Side-chain substitutions in a minibinder against a clostridial ferric uptake regulator

The starting design was an 80-residue minibinder that lay edge to edge with a β-strand of its target, a Fur-family ferric uptake regulator from Clostridia. All structures and binding outcomes described here were computed, not measured.

Target sequence: MTIKIKNVKDKLAANNYKMTSQRRIILESIIENEGEHLSAEEIYARVKEEEPGIGLATVYRTLELFCDLNILHQLNFDDNCRRYELNHENKHHHHLICINCGSITEFNDEILEDFETGIEQEHNFSVTDHRIKFYGYCKNCQ

Starting design: DEWIEYPFKDNDGKYRDRALVRVDGNKLFVIFFYNKANGRQLRVVVEIVFEEPPKSEEAVLKFVFALFLRFREIAEKLLQ

Modelled complex:
């Protein structure tokens, strides 16, 4: 696992922000639960166990800052629930997500290799980036 | 910037599958819903960035249909 805290600290510093203890704890909670796509309230609940004095407003402001700086990517589903994941810039990480248990498997671009070549040529589109997430039921939840 | 719903035929020829599609400049957002006979639903959430904005809604829909077919194959292989 690449340590992402140093990169986030550098991004904050480049934009005149500091890696405060509250920002670090929030970031660490997201890293520890990578792939669960937590909501702000779920992040707050986990962080509050380690930092009981933290307020929900601080969590919202920190998540917004991290999204503004492209540290996090905000996800919207069909229910308008806003969820957050780490933004792995310049990496095409594709996720298989179990709807029942939340387990996540990452797969490489080999499975999608023909996606860019065949579909782009057939439909006269030039794709510069893509992000794809698959949701279903894992072997254990069948 | 609005989500538009498109129905799609499933493997039985019935309109049980669908996509939500939104185009925002040079970005295409799609959510595919594949409904299984056992009542379960597979979903594929897609963001695609084009070099240039799509020139027609018709071209986008043809592209989305190609994605629908391809991602159904992938989802069925990778998820049960």

The binder's fourth strand formed backbone hydrogen bonds along the target from Thr128 to Tyr135. Beside it, the binder's helix covered a hydrophobic surface that included target Phe115, Ile119, Phe125, Ile132 and Phe134, and its tail reached target Tyr137. Each round altered the working design, meaning the best binder so far, and only improvements were carried forward.

1. Relative to the starting design, changing arginine 40 to methionine, arginine 43 to valine, glutamate 51 to aspartate and alanine 75 to valine weakened the predicted association. Position 43 lost its salt bridge to target Asp78, while the side chains at 40 and 51 lost hydrogen bonds to target Cys141 and Ser126, respectively. These polar losses may explain the decline, though none was tested alone.

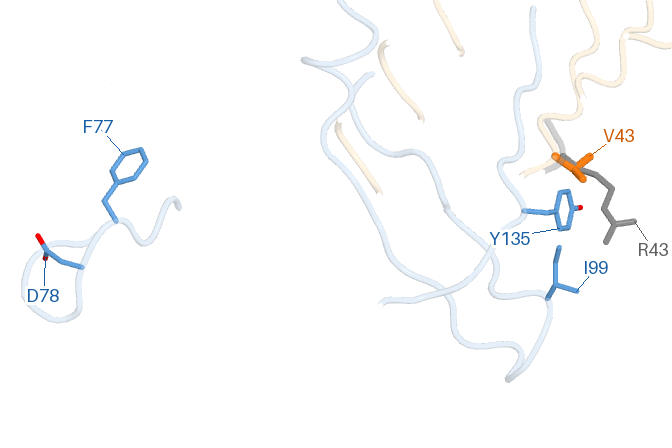
Arginine 43 to valine, with the old side chain gray, the new one orange, and target Asp78, Ile99 and Tyr135 blue. Here and below, any dashes link polar atoms that lie close in one sampled model; the description keeps to bonds found in a majority of the models.

2. The phenylalanine 71 to histidine variant was predicted to bind better and became the working design. The new ring, on the helix, stayed against target Ile132 and Phe134 but left Phe115. With target Glu116 nearby, this site may suit a ring with some polarity.

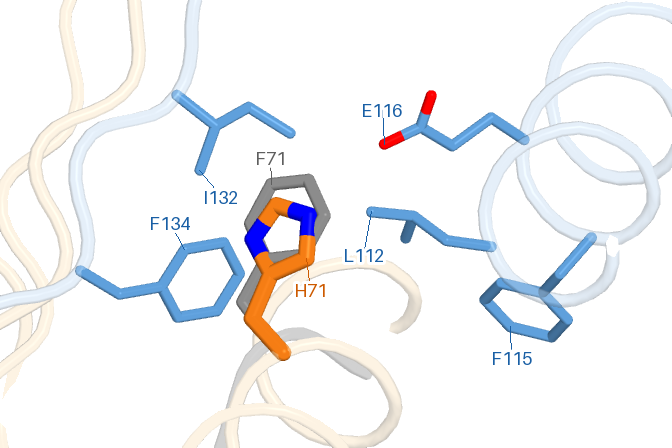
Phenylalanine 71 to histidine, among target Phe115, Glu116, Ile132 and Phe134.

3. Changing glutamine 80 to arginine left the predicted affinity about the same. Both terminal residues touched target Tyr137 and Gln142, and the hydrogen bond to Tyr137 required only the backbone.

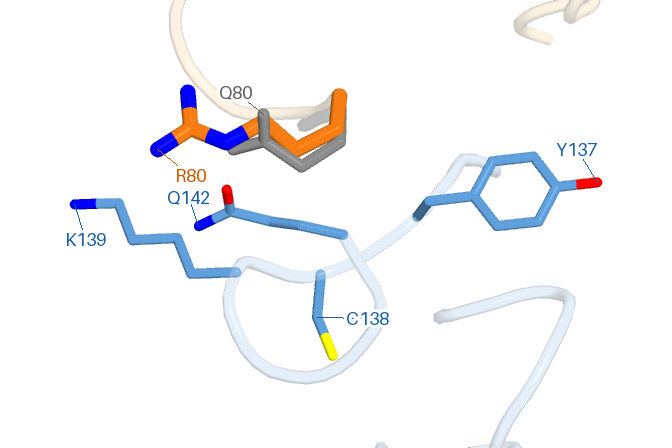
Glutamine 80 to arginine, near target Tyr137 and Gln142.

4. Bearing the valine 46 to glutamine substitution, the binder was predicted to bind less strongly. This strand position still touched target Ile132, but contacts elsewhere with target Ser126, His130 and Tyr137 were lost. The amide gained no hydrogen bond to the target, which probably made it costly beside a hydrophobic residue.

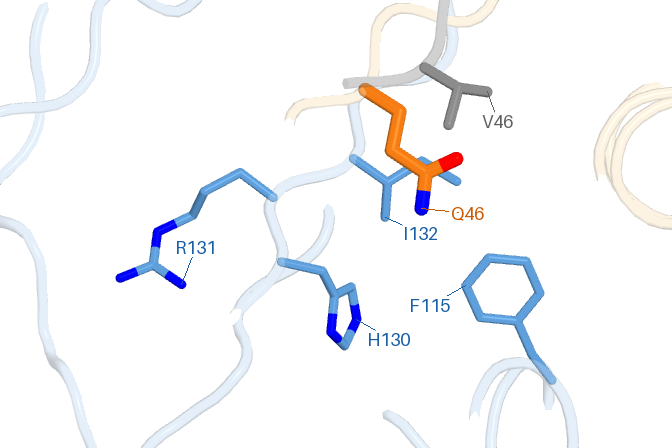
Valine 46 to glutamine, near target Phe115, His130 and Ile132.

5. The binder bearing arginine 40 to alanine, phenylalanine 50 to leucine, arginine 70 to glutamine and histidine 71 to glutamine was predicted to engage far less tightly than the working design. Ala40 lost hold of the target's C-terminal loop, and Gln71 only grazed target Ile132 and Phe134. Leu50 and Gln70 retained hydrophobic contacts, so positions 40 and 71 were the likelier causes.

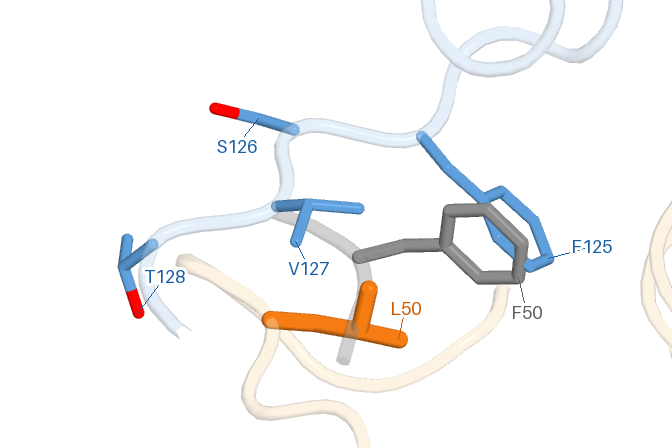
Phenylalanine 50 to leucine, beside target Phe125 and Val127.

6. Valine 45 to glutamate made little difference to predicted binding. The side chain stopped resting against target Lys133, but backbone pairing with that residue and contact with target Tyr135 survived, and apparently sufficed.

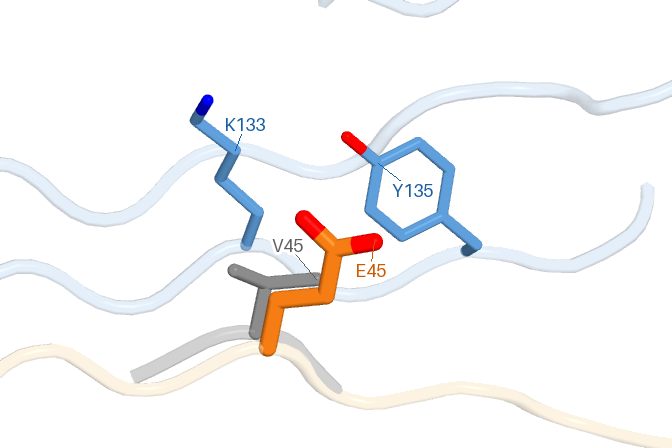
Valine 45 to glutamate, beside target Lys133 and Tyr135.

7. Relative to the working design, valine 49 to threonine, arginine 70 to proline, histidine 71 to tyrosine and glutamine 80 to arginine together strengthened the predicted association, and all were kept. Tyr71 retained target Ile132 and Phe134, reached Leu112 and hydrogen-bonded to Glu116, as suits a ring tipped with a hydroxyl. Thr49 and Pro70 preserved existing contacts, Arg80 traded target Gln142 for Lys139, and binder Arg43 lost its salt bridge. The tyrosine offered the most plausible explanation, but its effect was not isolated.

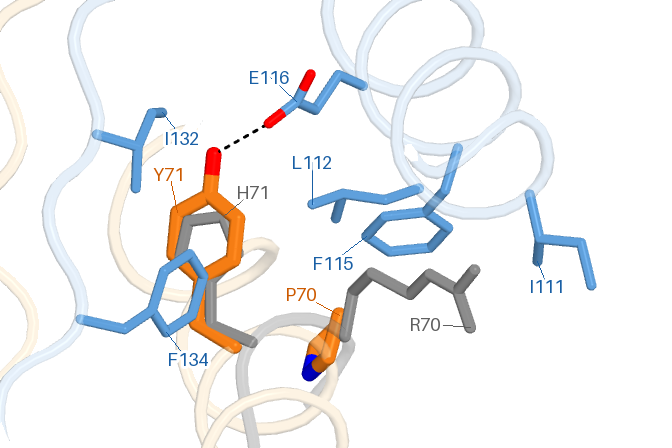
Histidine 71 to tyrosine and arginine 70 to proline, among target Leu112, Phe115, Glu116 and Phe134.

8. The arginine 43 to tyrosine variant was predicted to bind about equally well. It kept the strand pairing with target Tyr135, and its ring additionally reached target Ile99 without evident benefit.

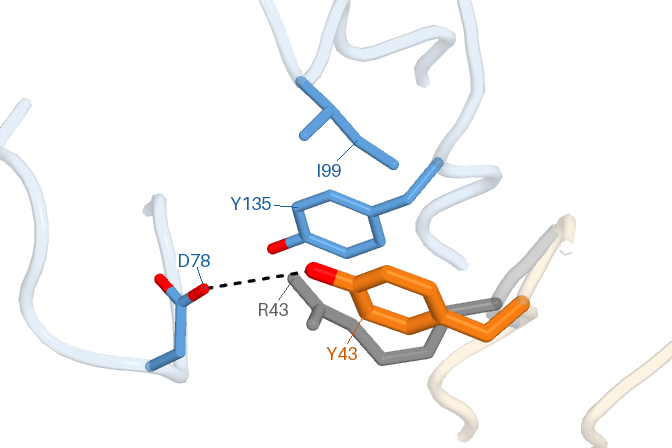
Arginine 43 to tyrosine, near target Asp78, Ile99 and Tyr135.

9. Changing phenylalanine 29 to methionine, arginine 40 to aspartate, alanine 59 to valine and alanine 66 to isoleucine greatly decreased the predicted affinity. Position 40 lost its contact with target Tyr137 and its hydrogen bond to the Gln142 backbone, while position 29 had no steady target contact in either form. On the helix, Val59 still met target Phe125 and Ile66 gained target His123, but binder Val60 and Phe63 lost those respective partners. Crowding, the loss of Arg40, or both may have been responsible.

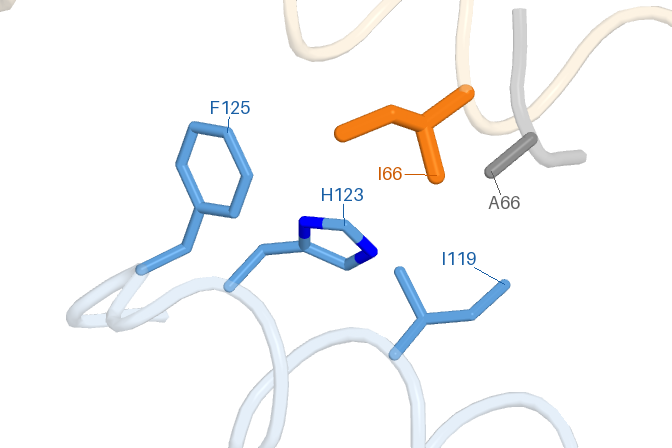
Alanine 66 to isoleucine, near target Ile119, His123 and Phe125.

10. Bearing isoleucine 48 to phenylalanine, alanine 66 to glutamate, tyrosine 71 to glutamate and arginine 80 to leucine, the binder was predicted to bind far less strongly. Its Glu66 lay near target Glu122, and its Glu71, stripped of the ring's contacts, lay near target Glu116. Phe48 kept the same partners, but Leu80 lost the backbone bond to target Tyr137. Charge repulsion probably compounded the lost contacts.

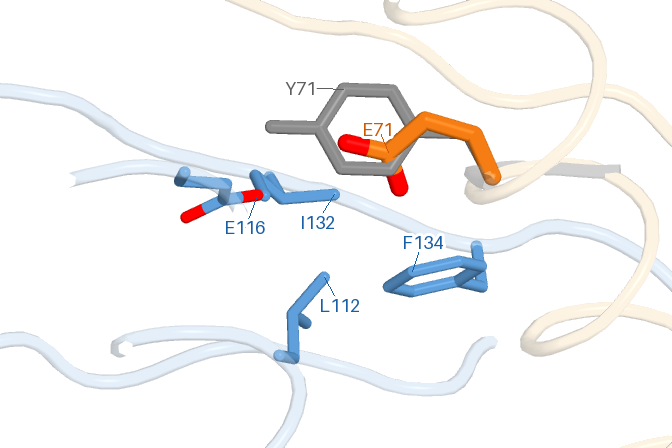
Tyrosine 71 to glutamate, among target Leu112, Glu116, Ile132 and Phe134.

11. Leucine 78 to isoleucine had little effect on predicted binding. At the end of the helix, either isomer covered target Leu96 and Phe107, and isoleucine's added contact with Phe134 brought no clear gain.

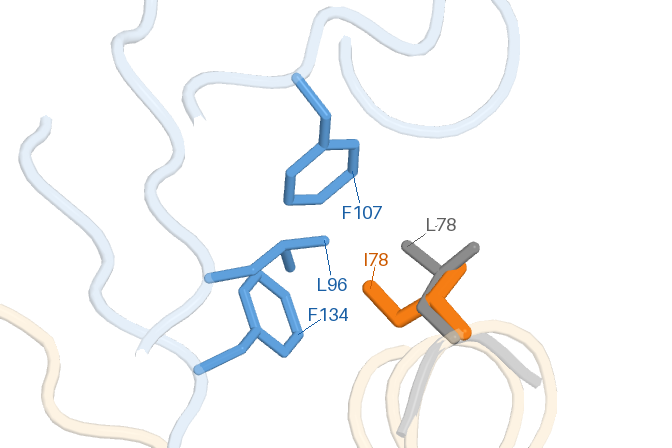
Leucine 78 to isoleucine, beside target Leu96, Phe107 and Phe134.

12. Relative to the working design, phenylalanine 29 to tryptophan, glutamine 41 to alanine, threonine 49 to aspartate and glutamate 51 to glycine scarcely altered the predicted association. Asp49 formed a salt bridge with target Arg131 but lay near target Asp129, so attraction and repulsion may have cancelled. Gly51 gave up side-chain contacts with target Ser126 and Thr128, yet backbone pairing held at both positions. Positions 29 and 41 had little or no target contact.

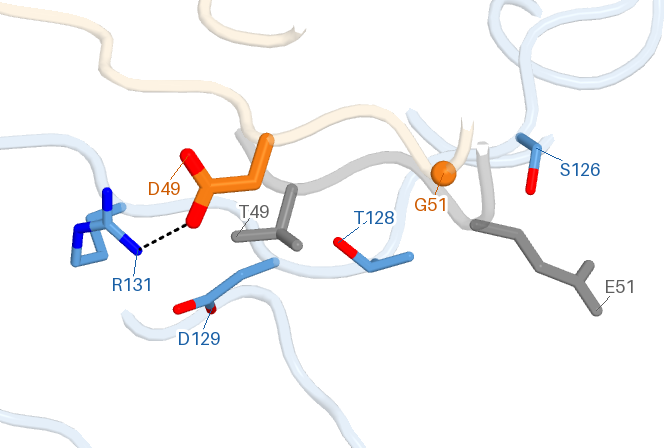
Threonine 49 to aspartate and glutamate 51 to glycine, along target Ser126, Thr128, Asp129 and Arg131.

13. The leucine 79 to phenylalanine variant was predicted to bind about the same. This tail residue stayed against target Leu96 and Phe134 through Gly136, and also reached Tyr137 and Gln142. Leucine apparently filled the site adequately already.

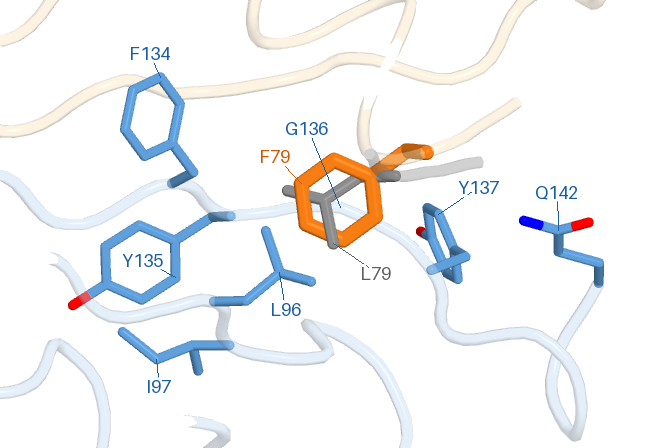
Leucine 79 to phenylalanine, among target Leu96, Phe134, Tyr137 and Gln142.

14. Changing valine 46 to glutamine in the current working design increased its predicted affinity, and the substitution was kept. Gln46 retained contact with target Ile132 and hydrogen-bonded to target His130, a bond absent in round 4. The substitutions from round 7 may have shifted the interface enough to give the amide a partner, which would explain the opposite outcomes.

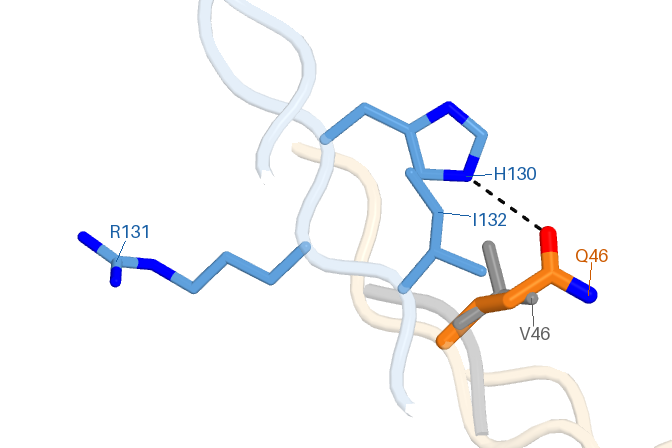
Valine 46 to glutamine, beside target His130, Arg131 and Ile132.

15. The binder bearing valine 60 to isoleucine was predicted to engage about as tightly as the working design. Both helix side chains touched target Phe125, and the extra carbon found no new partner.

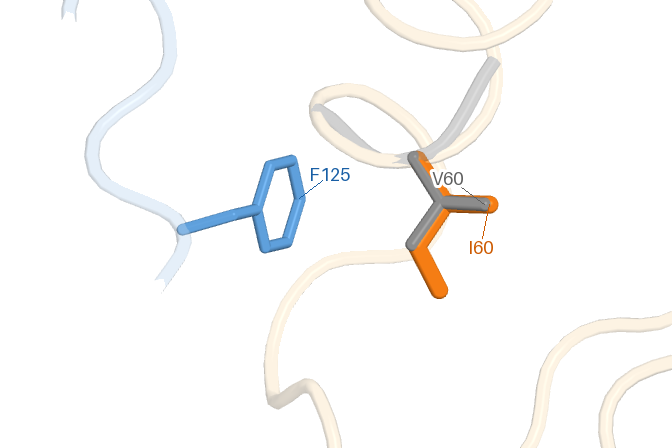
Valine 60 to isoleucine, beside target Phe125.

16. Isoleucine 74 to valine made no appreciable difference to predicted binding. The shorter helix residue kept target Phe134 and exchanged Phe107 for Leu112, seemingly an even hydrophobic trade.

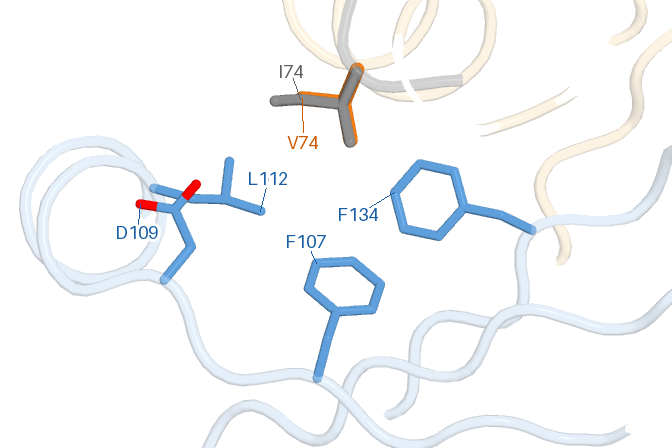
Isoleucine 74 to valine, near target Phe107, Leu112 and Phe134.

17. Relative to the working design, arginine 43 to leucine left the predicted association much the same. Both residues lay against target Tyr135 and paired with its backbone. Unlike in round 1, the arginine had no salt bridge to lose.

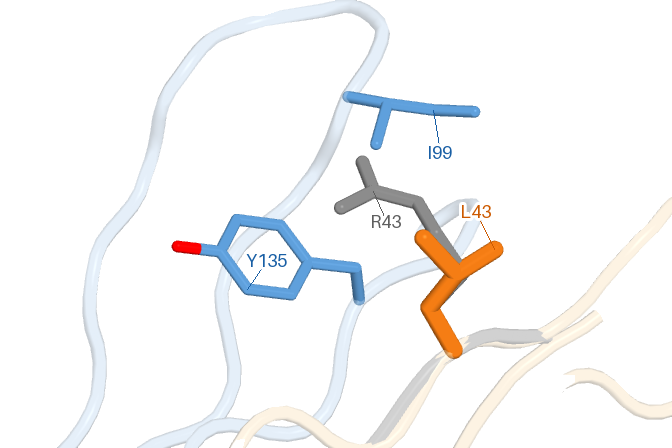
Arginine 43 to leucine, near target Ile99 and Tyr135.

18. The arginine 80 to glutamine variant was predicted to bind about as well. Restoring the original residue exchanged contacts with target Lys139 for contact with Gln142, while the backbone bond to target Tyr137 held. As in round 3, either side chain seemed acceptable.

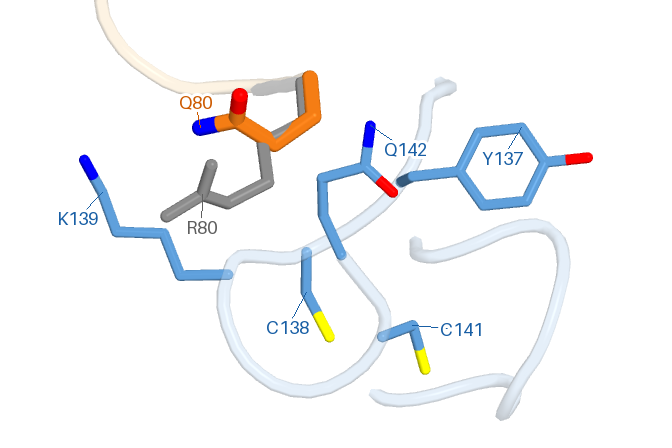
Arginine 80 to glutamine, near target Tyr137, Lys139 and Gln142.

19. Changing leucine 67 to alanine sharply decreased the predicted affinity. The leucine had only brushed target Phe115, Glu116 and His130, and alanine still grazed Phe115, so direct contacts did not explain so large a loss. Binder Glu51, Val60 and Phe63 also lost contacts, suggesting that the leucine had helped hold the helix and strand in position.

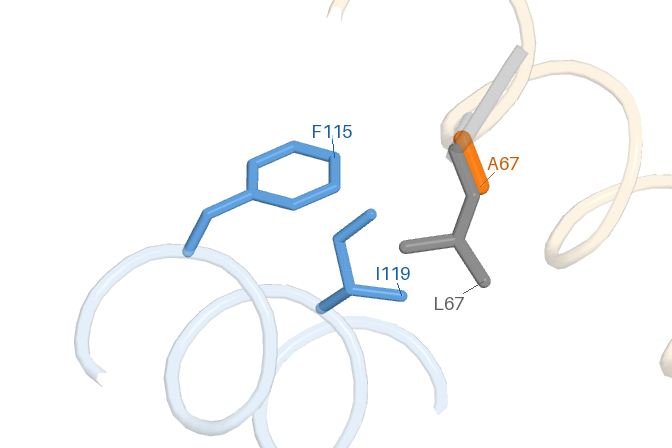
Leucine 67 to alanine, with the old binder laid onto the new pose, near target Phe115 and Ile119.

The best design was the one from round 14, which differed from the start by Gln46, Thr49, Pro70, Tyr71 and Arg80. It was predicted to bind far better than the starting design, and its interface was modelled with confidence.

Final design: DEWIEYPFKDNDGKYRDRALVRVDGNKLFVIFFYNKANGRQLRVVQEITFEEPPKSEEAVLKFVFALFLPYREIAEKLLR

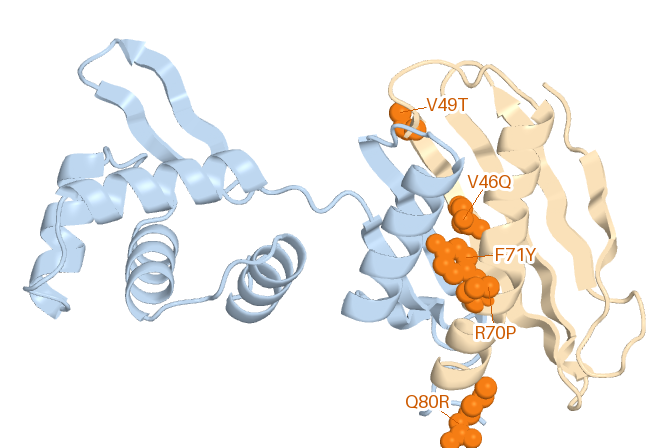
The final complex, with the target pale blue, the binder pale orange and side chains that differ from the start as orange spheres.

Against this target, the predictions favored a binder strand, roughly positions 43 to 51, paired with the target's backbone, alongside a largely hydrophobic helix face. The strand tolerated varied side chains at 43, 45, 49 and 51 in most settings. At 46, glutamine was favored over valine only when it hydrogen-bonded to target His130. At helix position 71, the preference was for a ring with a polar group, such as a tyrosine spanning target Ile132, Phe134 and Glu116. Binder Ile48, Phe50 and Phe63 provided hydrophobic contact, as did positions 60, 74, 78 and 79, which accepted similar nonpolar residues. Either arginine or glutamine served at 80.

The predictions most clearly disfavored trimming binder Leu67 to alanine, despite its sparse target contacts. On the less certain evidence of combined substitutions, they also favored keeping Arg40 against the target's C-terminal loop, keeping positions 59 and 66 small, and avoiding acidic residues at 66 and 71, opposite target Glu122 and Glu116.